# Designing a nanobody against a Shewanella FimD/PapC domain

A protein surface built from strands and loops poses a mixed chemical problem: a binder must cover exposed aromatic rings and backbone while accommodating the polar and charged groups among them. Here that surface belonged to a FimD/PapC C-terminal domain-containing protein from Shewanella, and the binder was a nanobody.

Target sequence: MVKLSYKTKQGSLILVKATYNGKPLPFGAYVTDSQNNHIGTVGQGGILYARVEQNSGKLNIQWSELENCAIDYQIKEEKQDGVHKLNSICH

Starting nanobody: QVQLVESGGGLVQPRGSLRLSCAASGFTSSILFMSWYRQAPGKEREMVSTIYVSTGITRYSDSVKGRFTISRDNAKNTVYLHMNSLKPEDTAVYYCNAFSPYENPWGQGTQVTVSS

Predicted starting complex, target first:
């Protein structure tokens, strides 16, 4: 079953609805981890898609050389299907 | 599912150039961005360059900025890494990676060796 291979070894997909200065994150912003791995992007409606291997951590979001913010995320046990939906504020 | 096949690796002298290709096939319409990573013996895999599909934005690690260029051929679902001014420290297996909401596959890698 191909579906089983994406649950654990490839990290958890998180969908984050977040704001920066009261506005949705910009479409096309890119998301990196602390090691500069590219782990996600911001899609339509300001929804951030990222794959993470830890239950908590920091997402760095950038959309220009000078414009960026960060999200501290925490995955709760309430969502167990490998897809976690979060609301946050990007600082 | 998406399959990624890298090609173009080989042996090259310092200051030489090489072009890597990554052909994506299968369910490619969901891919949001594609990346090149590399792994040298005894080191962790590291990001080299990334290209974002919808925006065309490209990003590079500091170690390759100004020497490497990533590009994408939308019609062929193929991403290229043009490597110029190669150095011995660029020696590694280069892996292609694609990101989508459904999967995050890796290719099998292509060896690049820079030596005199």
């Amino acid at each position: 079953m191909v579906k089983l291979s994406y649950k654990t070894k490839q990290g958890s997909l998180i969908l984050v609805k977040a704001t920066y200065n009261g506005k949705p994150l910009p479409f096309g912003a890119y998301v990196t981890d602390s090691q500069n791995n590219h782990i996600g992007t911001v899609g339509q409606g300001g929804i951030l898609y990222a794959r993470v291997e830890q239950n908590s951590g920091k997402l760095n979001i950038q959309w220009s050389e000078l414009e960026n913010c960060a999200i501290d995320y925490q995955i709760k046990e309430e969502k167990q299907d490998g897809v976690h939906k979060l609301n946050s504020i990007c600082h | 599912q998406v399959q990624l096949v890298e090609s173009g690796g080989g042996l090259v002298q310092p200051r030489g150039s090489l072009r890597l290709s990554c052909a994506a096939s299968g369910f490619t319409s969901s891919i949001l961005f594609m990346s090149w990573y590399r792994q040298a013996p005894g080191k962790e895999r590291e990001m080299v360059s990334t290209i974002y599909v919808s925006t065309g934005i490209t990003r590079y690690s500091d170690s390759v900025k100004g020497r490497f260029t990533i590009s994408r051929d939308n019609a062929k679902n193929t991403v290229y890494l043009h490597m110029n001014s190669l150095k011995p420290e660029d020696t590694a297996v280069y892996y292609c990676n694609a990101f989508s909401p459904y999967e995050n596959p890796w290719g099998q890698g292509t060896q690049v060796t820079v030596s005199s």

All structures and binding effects were computed and would need experimental confirmation. Numbering is sequential along each chain rather than following an antibody scheme.

At the start, the nanobody's CDR1 lay against target residues H38 to T41, its CDR2 reached target F27, Y30 and H38, and its CDR3 met target Y49 to R51. Each round mutated the parent, meaning the best nanobody so far.

Round 1. The Y52F and S100F variant was predicted to bind far more weakly than the parent. In CDR2, F52 still lay against target Y30, H38 and T41 but lost the hydrogen bond to H38. In CDR3, F100 lost serine's backbone hydrogen bond to target R51. New contacts elsewhere did not compensate, and neither mutation could be blamed alone.

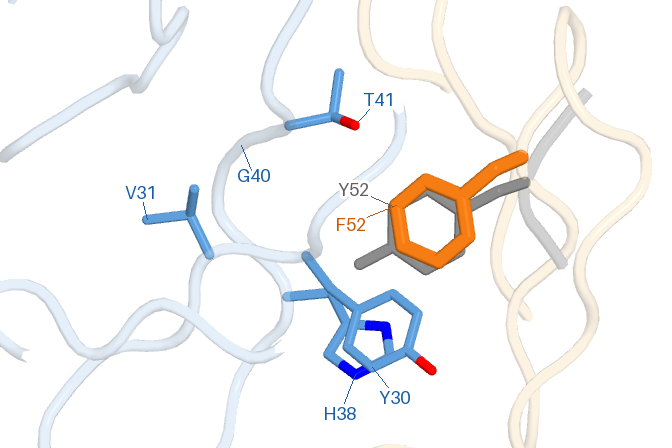
Y52F is shown near target Y30, H38 and T41, with the old side chain gray, the new one orange and target residues blue. Each close-up shows one of several predicted models, with close polar atoms joined by dashes; some don't hold up in repeat predictions, and the text doesn't count them.

Round 2. When T55R was introduced into CDR2, predicted binding was essentially unchanged. Arginine, like threonine, only grazed target F27 and G28, and it was not kept.

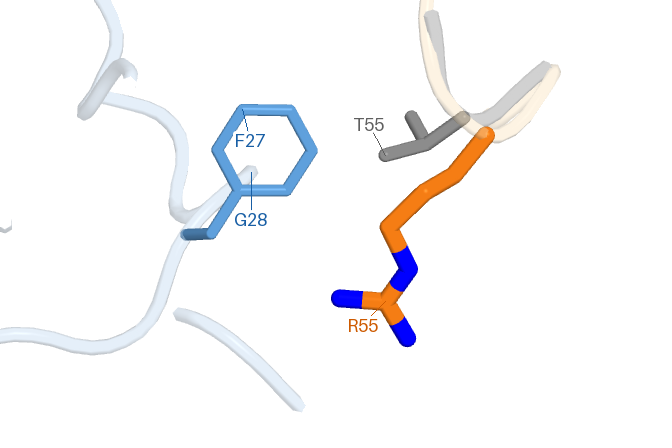
T55R is shown beside target F27 and G28.

Round 3. F99V was evaluated, and the prediction was strongly unfavorable. In CDR3, F99 had spanned target I39, G40, Y49, A50 and R51, whereas the variant could not be placed reliably. Valine was probably too small to bridge these strands.

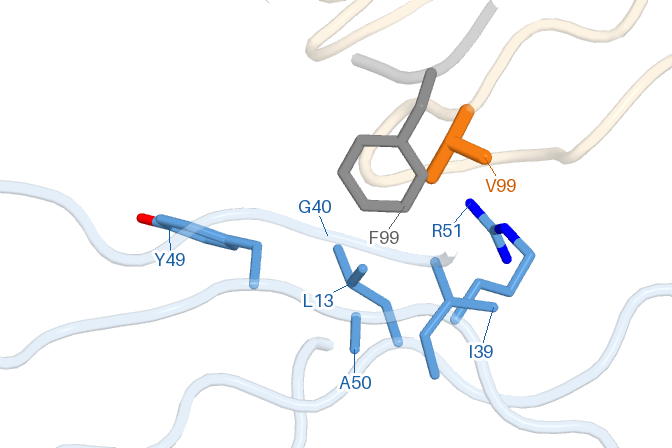
F99V is shown among target I39, G40, Y49 and R51.

Round 4. Under F99L and Y102N, both in CDR3, the modelled interface became much weaker, and no dependable binding geometry emerged. Because the binder's Y102 had only brushed target R51, loss of the F99 ring was the likelier cause, though it was not isolated here.

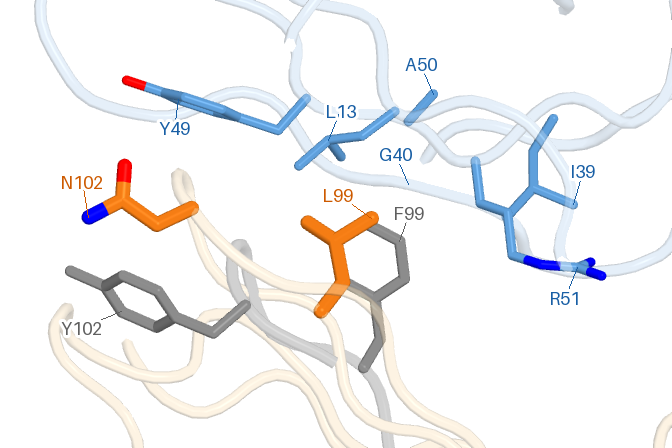
F99L and Y102N are shown with target I39, Y49 and R51.

Round 5. The T55Y variant was predicted to bind more weakly than the parent. Tyrosine rested against target F27 and G28, which threonine had scarcely reached. The added contact did not explain the loss.

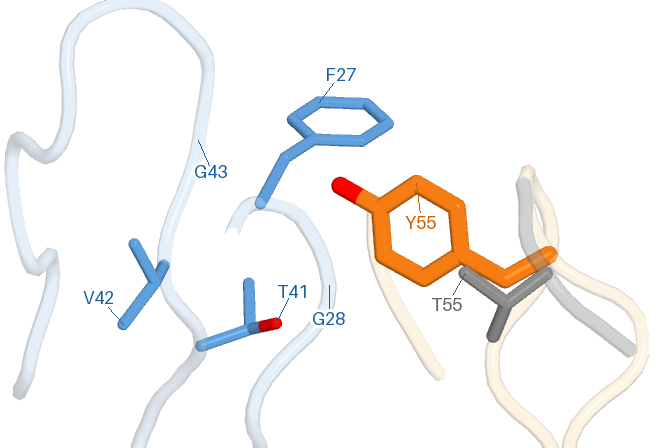
T55Y is shown near target F27, G28 and T41.

Round 6. When Y52N and S54G were introduced into CDR2, predicted binding fell sharply, and the nanobody's placement became uncertain. Its Y52 had covered target Y30, H38 and T41, and its S54 had met target F27. Shrinking both plausibly removed too much contact surface.

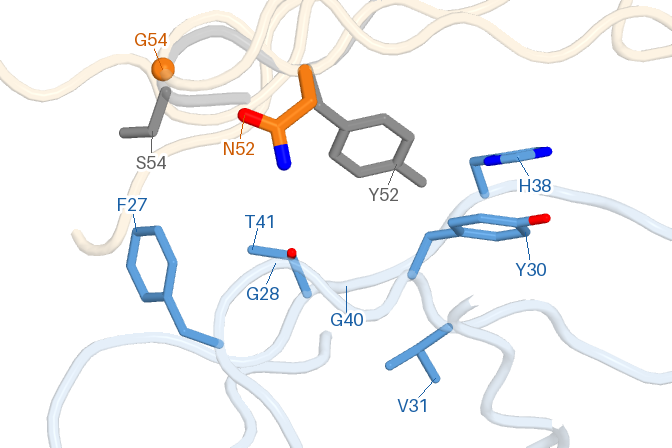
Y52N and S54G are overlaid on the parent's pose near target F27, Y30 and H38.

Round 7. For E103I in CDR3, the computed verdict was strongly unfavorable. Both side chains only skirted target Q10 and R51, but the backbone hydrogen bond from binder S100 to R51 disappeared. Removing a negative charge near that arginine may have cost an attraction that needs no close contact.

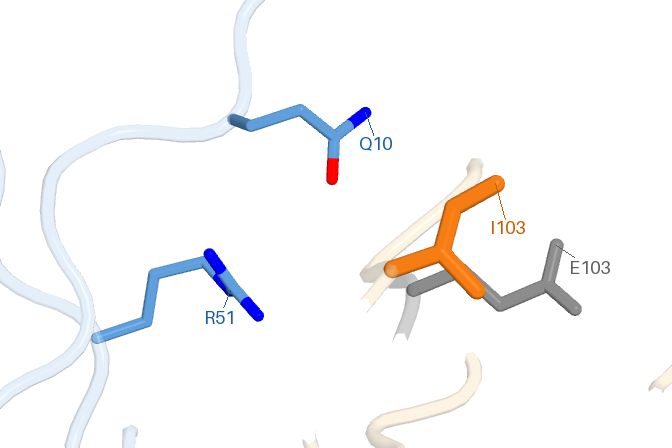
E103I is shown with target Q10 and R51.

Round 8. Under T50V in CDR2, the modelled interface became neither stronger nor weaker. Valine, similar in shape to threonine, preserved the contact with target H38, suggesting that the hydroxyl was dispensable. Binder I57 lost contact with target Y30, and the parent was retained.

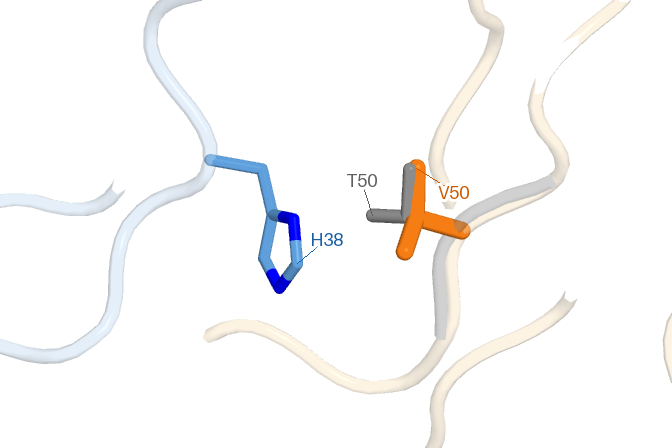
T50V is shown beside target H38.

Round 9. The S54Y and P101S variant was expected to bind far more weakly than the parent. In CDR2, Y54 maintained contact with target F27. In CDR3, S101 gave up proline's packing against target Y49 and its backbone hydrogen bond to target R51. Proline may have held the loop in shape, although the two mutations were not separated.

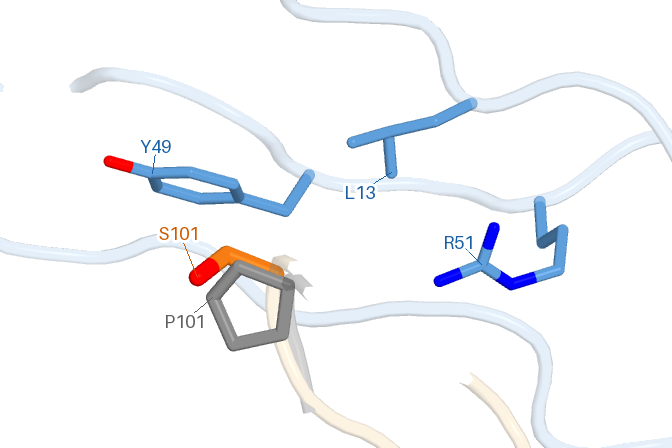
P101S is shown with target L13, Y49 and R51.

Round 10. When Y102M was introduced into CDR3, computed binding stayed about the same. Either residue made only glancing contact with target R51, and the parent stood.

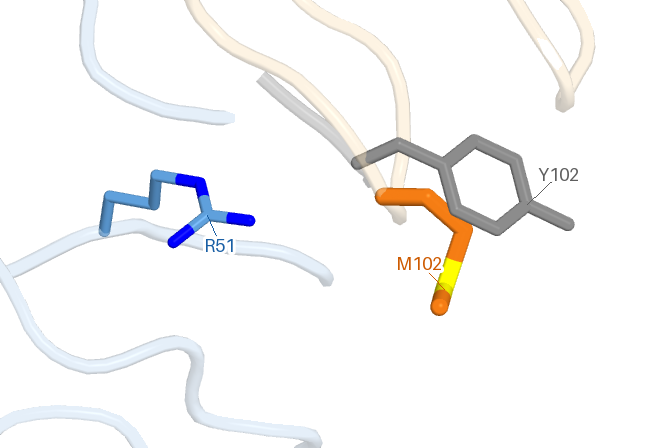
Y102M is shown beside target R51.

Round 11. L32F and Y102M were evaluated together, and the prediction was favorable. In CDR1, L32 had contacted target T41, while the larger F32 also reached target Y49. M102 remained peripheral and had been neutral alone, so the new aromatic contact probably supplied the gain. Binder I57 lost contact with target Y30, and binder S100 lost its hydrogen bond to target R51, suggesting that neither interaction was essential. Both mutations were carried forward.

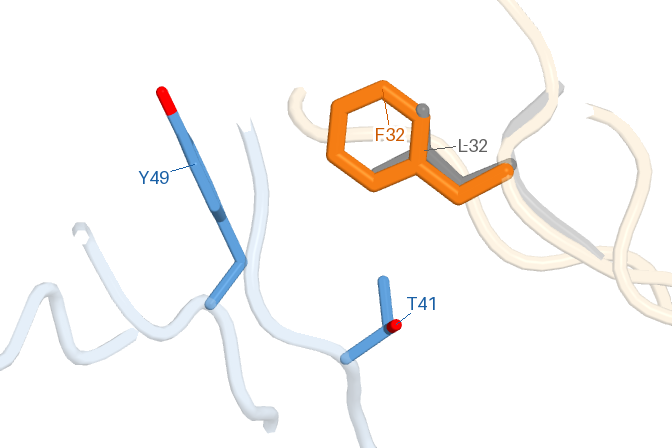
L32F is shown with target T41 and Y49.

Round 12. Under S35N in CDR1 and T50Q in CDR2, the predicted interface became much weaker, leaving no trustworthy model of the complex. The binder's T50 had rested on target H38, with S35 just within reach of it. Longer amide side chains may have crowded that histidine.

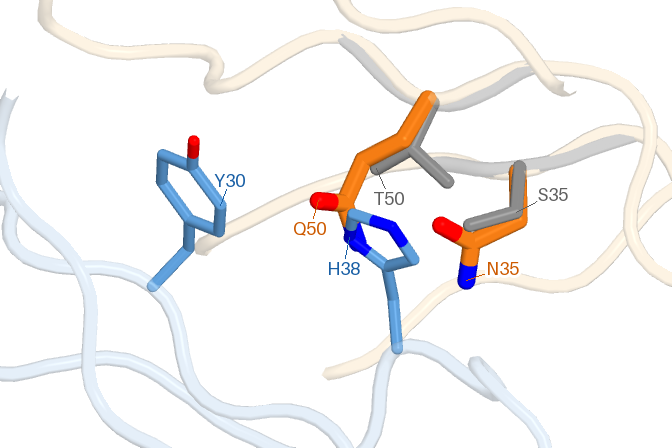
S35N and T50Q are overlaid on the parent's pose near target Y30 and H38.

Round 13. The S35V and Y52Q variant was predicted to bind far more weakly than the parent, and its orientation was unresolved. Flexible glutamine probably could not replace a flat ring against target Y30, H38 and T41, though the branched valine near H38 may also have contributed.

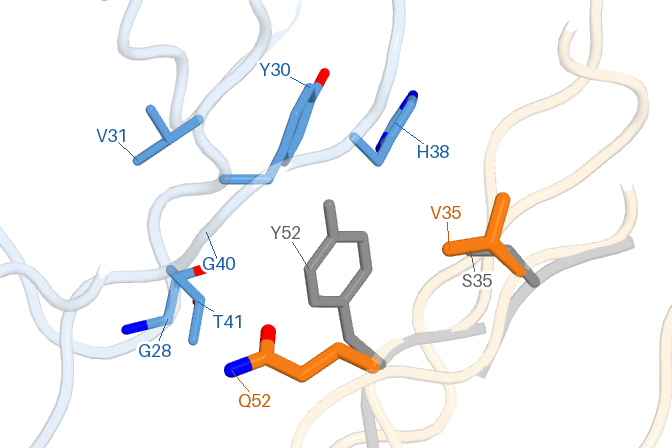
S35V and Y52Q are overlaid on the parent's pose near target Y30, H38 and T41.

Round 14. When F33P and S35G were introduced into CDR1, predicted binding was greatly weakened, and contacts could not be assigned reliably. The binder's F33 had covered target H38 through T41. The pair removed that ring and may also have disturbed the local backbone, since proline restricts it and glycine loosens it.

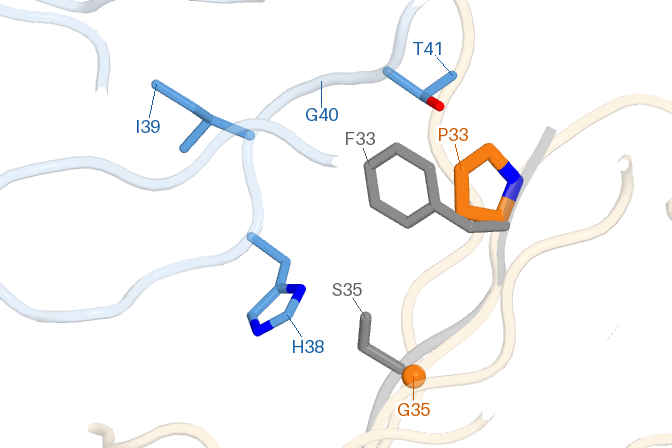
F33P and S35G are overlaid on the parent's pose near target H38, I39, G40 and T41.

Round 15. For Y52H in CDR2, the computed verdict was unfavorable. Histidine contacted target F27, G28, Y30 and T41, with a hydrogen bond to T41 and a backbone one to Y30, but abandoned target H38. Neighboring contacts shifted too: binder T50 gained a hydrogen bond to target H38, binder R59 lost its own to target Y30, and binder F33 traded target I39 for Y30. The new interactions apparently did not repay those lost.

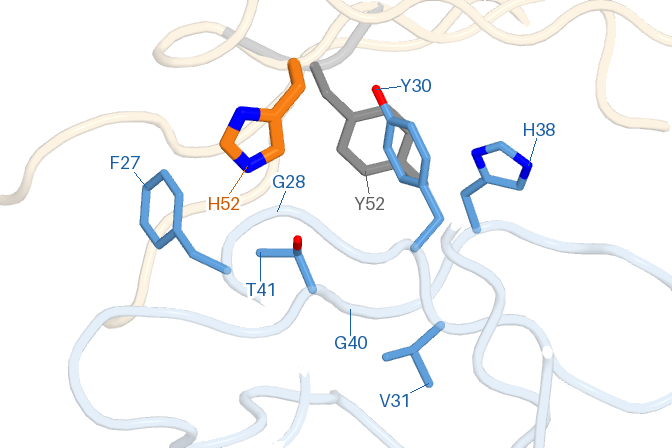
Y52H is shown among target F27, Y30, H38 and T41.

Round 16. Under T55L in CDR2, the modelled interface became stronger. Leucine settled against target F27, which threonine had hardly touched. A moderately sized aliphatic group seemed to suit this ring better than charged arginine or bulky tyrosine, although those were tried on an earlier parent. T55L was carried forward.

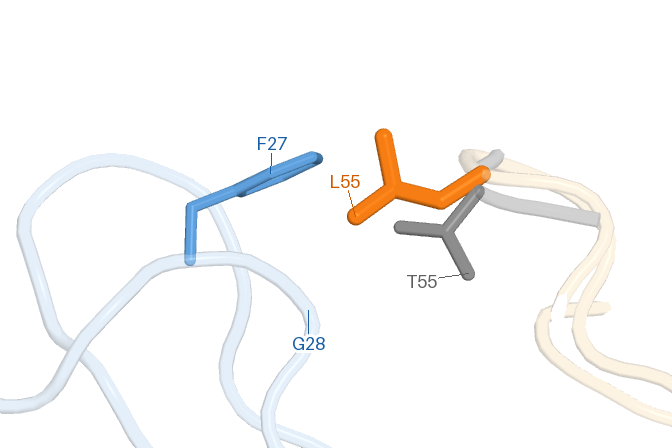
T55L is shown beside target F27 and G28.

Round 17. The N104L variant was predicted to bind far more weakly than the parent. This CDR3 position lay against target R51 before and after, so the contacts did not explain the result. A polar amide may simply be a better neighbor for the charged arginine.

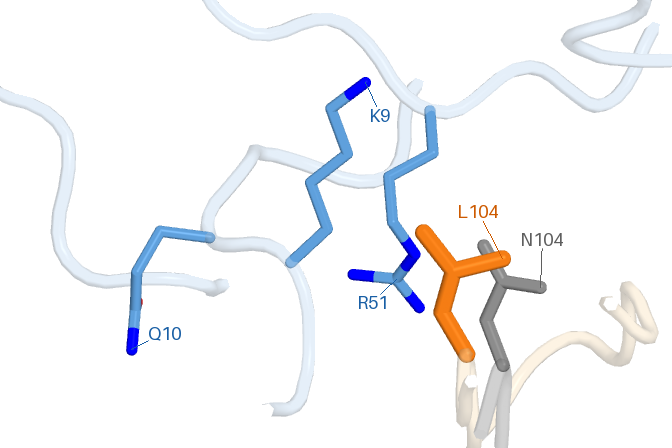
N104L is shown with target K9, Q10 and R51.

The best design came from round 16. It carried L32F, T55L and Y102M, had a confidently modelled interface, and was predicted to bind better than the starting nanobody.

Final nanobody: QVQLVESGGGLVQPRGSLRLSCAASGFTSSIFFMSWYRQAPGKEREMVSTIYVSLGITRYSDSVKGRFTISRDNAKNTVYLHMNSLKPEDTAVYYCNAFSPMENPWGQGTQVTVSS

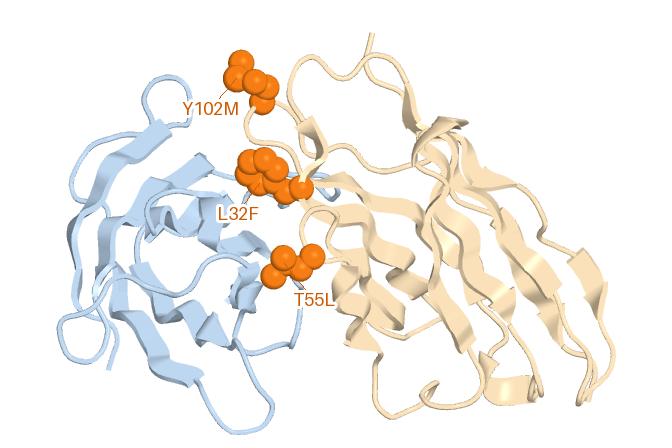
The final complex is shown with the target pale blue, the nanobody pale orange and the L32F, T55L and Y102M side chains as orange spheres.

For this target, the predictions favored an aromatic core on the binder: F33 over target H38 to T41, Y52 against target Y30 and hydrogen-bonded to H38, and F99 bridging the strands bearing target I39 and Y49. Binder Y37, M47, R59 and a compact threonine or valine at position 50 surrounded target H38. The gains were linked to hydrophobic contacts with target rings, from phenylalanine at binder position 32 to Y49 and from leucine at 55 to F27.

Near target R51, the predictions favored keeping the binder's rigid P101, acidic E103 and polar N104, while position 102 accepted tyrosine or methionine. They argued against replacing the core aromatics, enlarging binder positions 35 and 50 together, placing tyrosine at 55, or making 103 or 104 hydrophobic.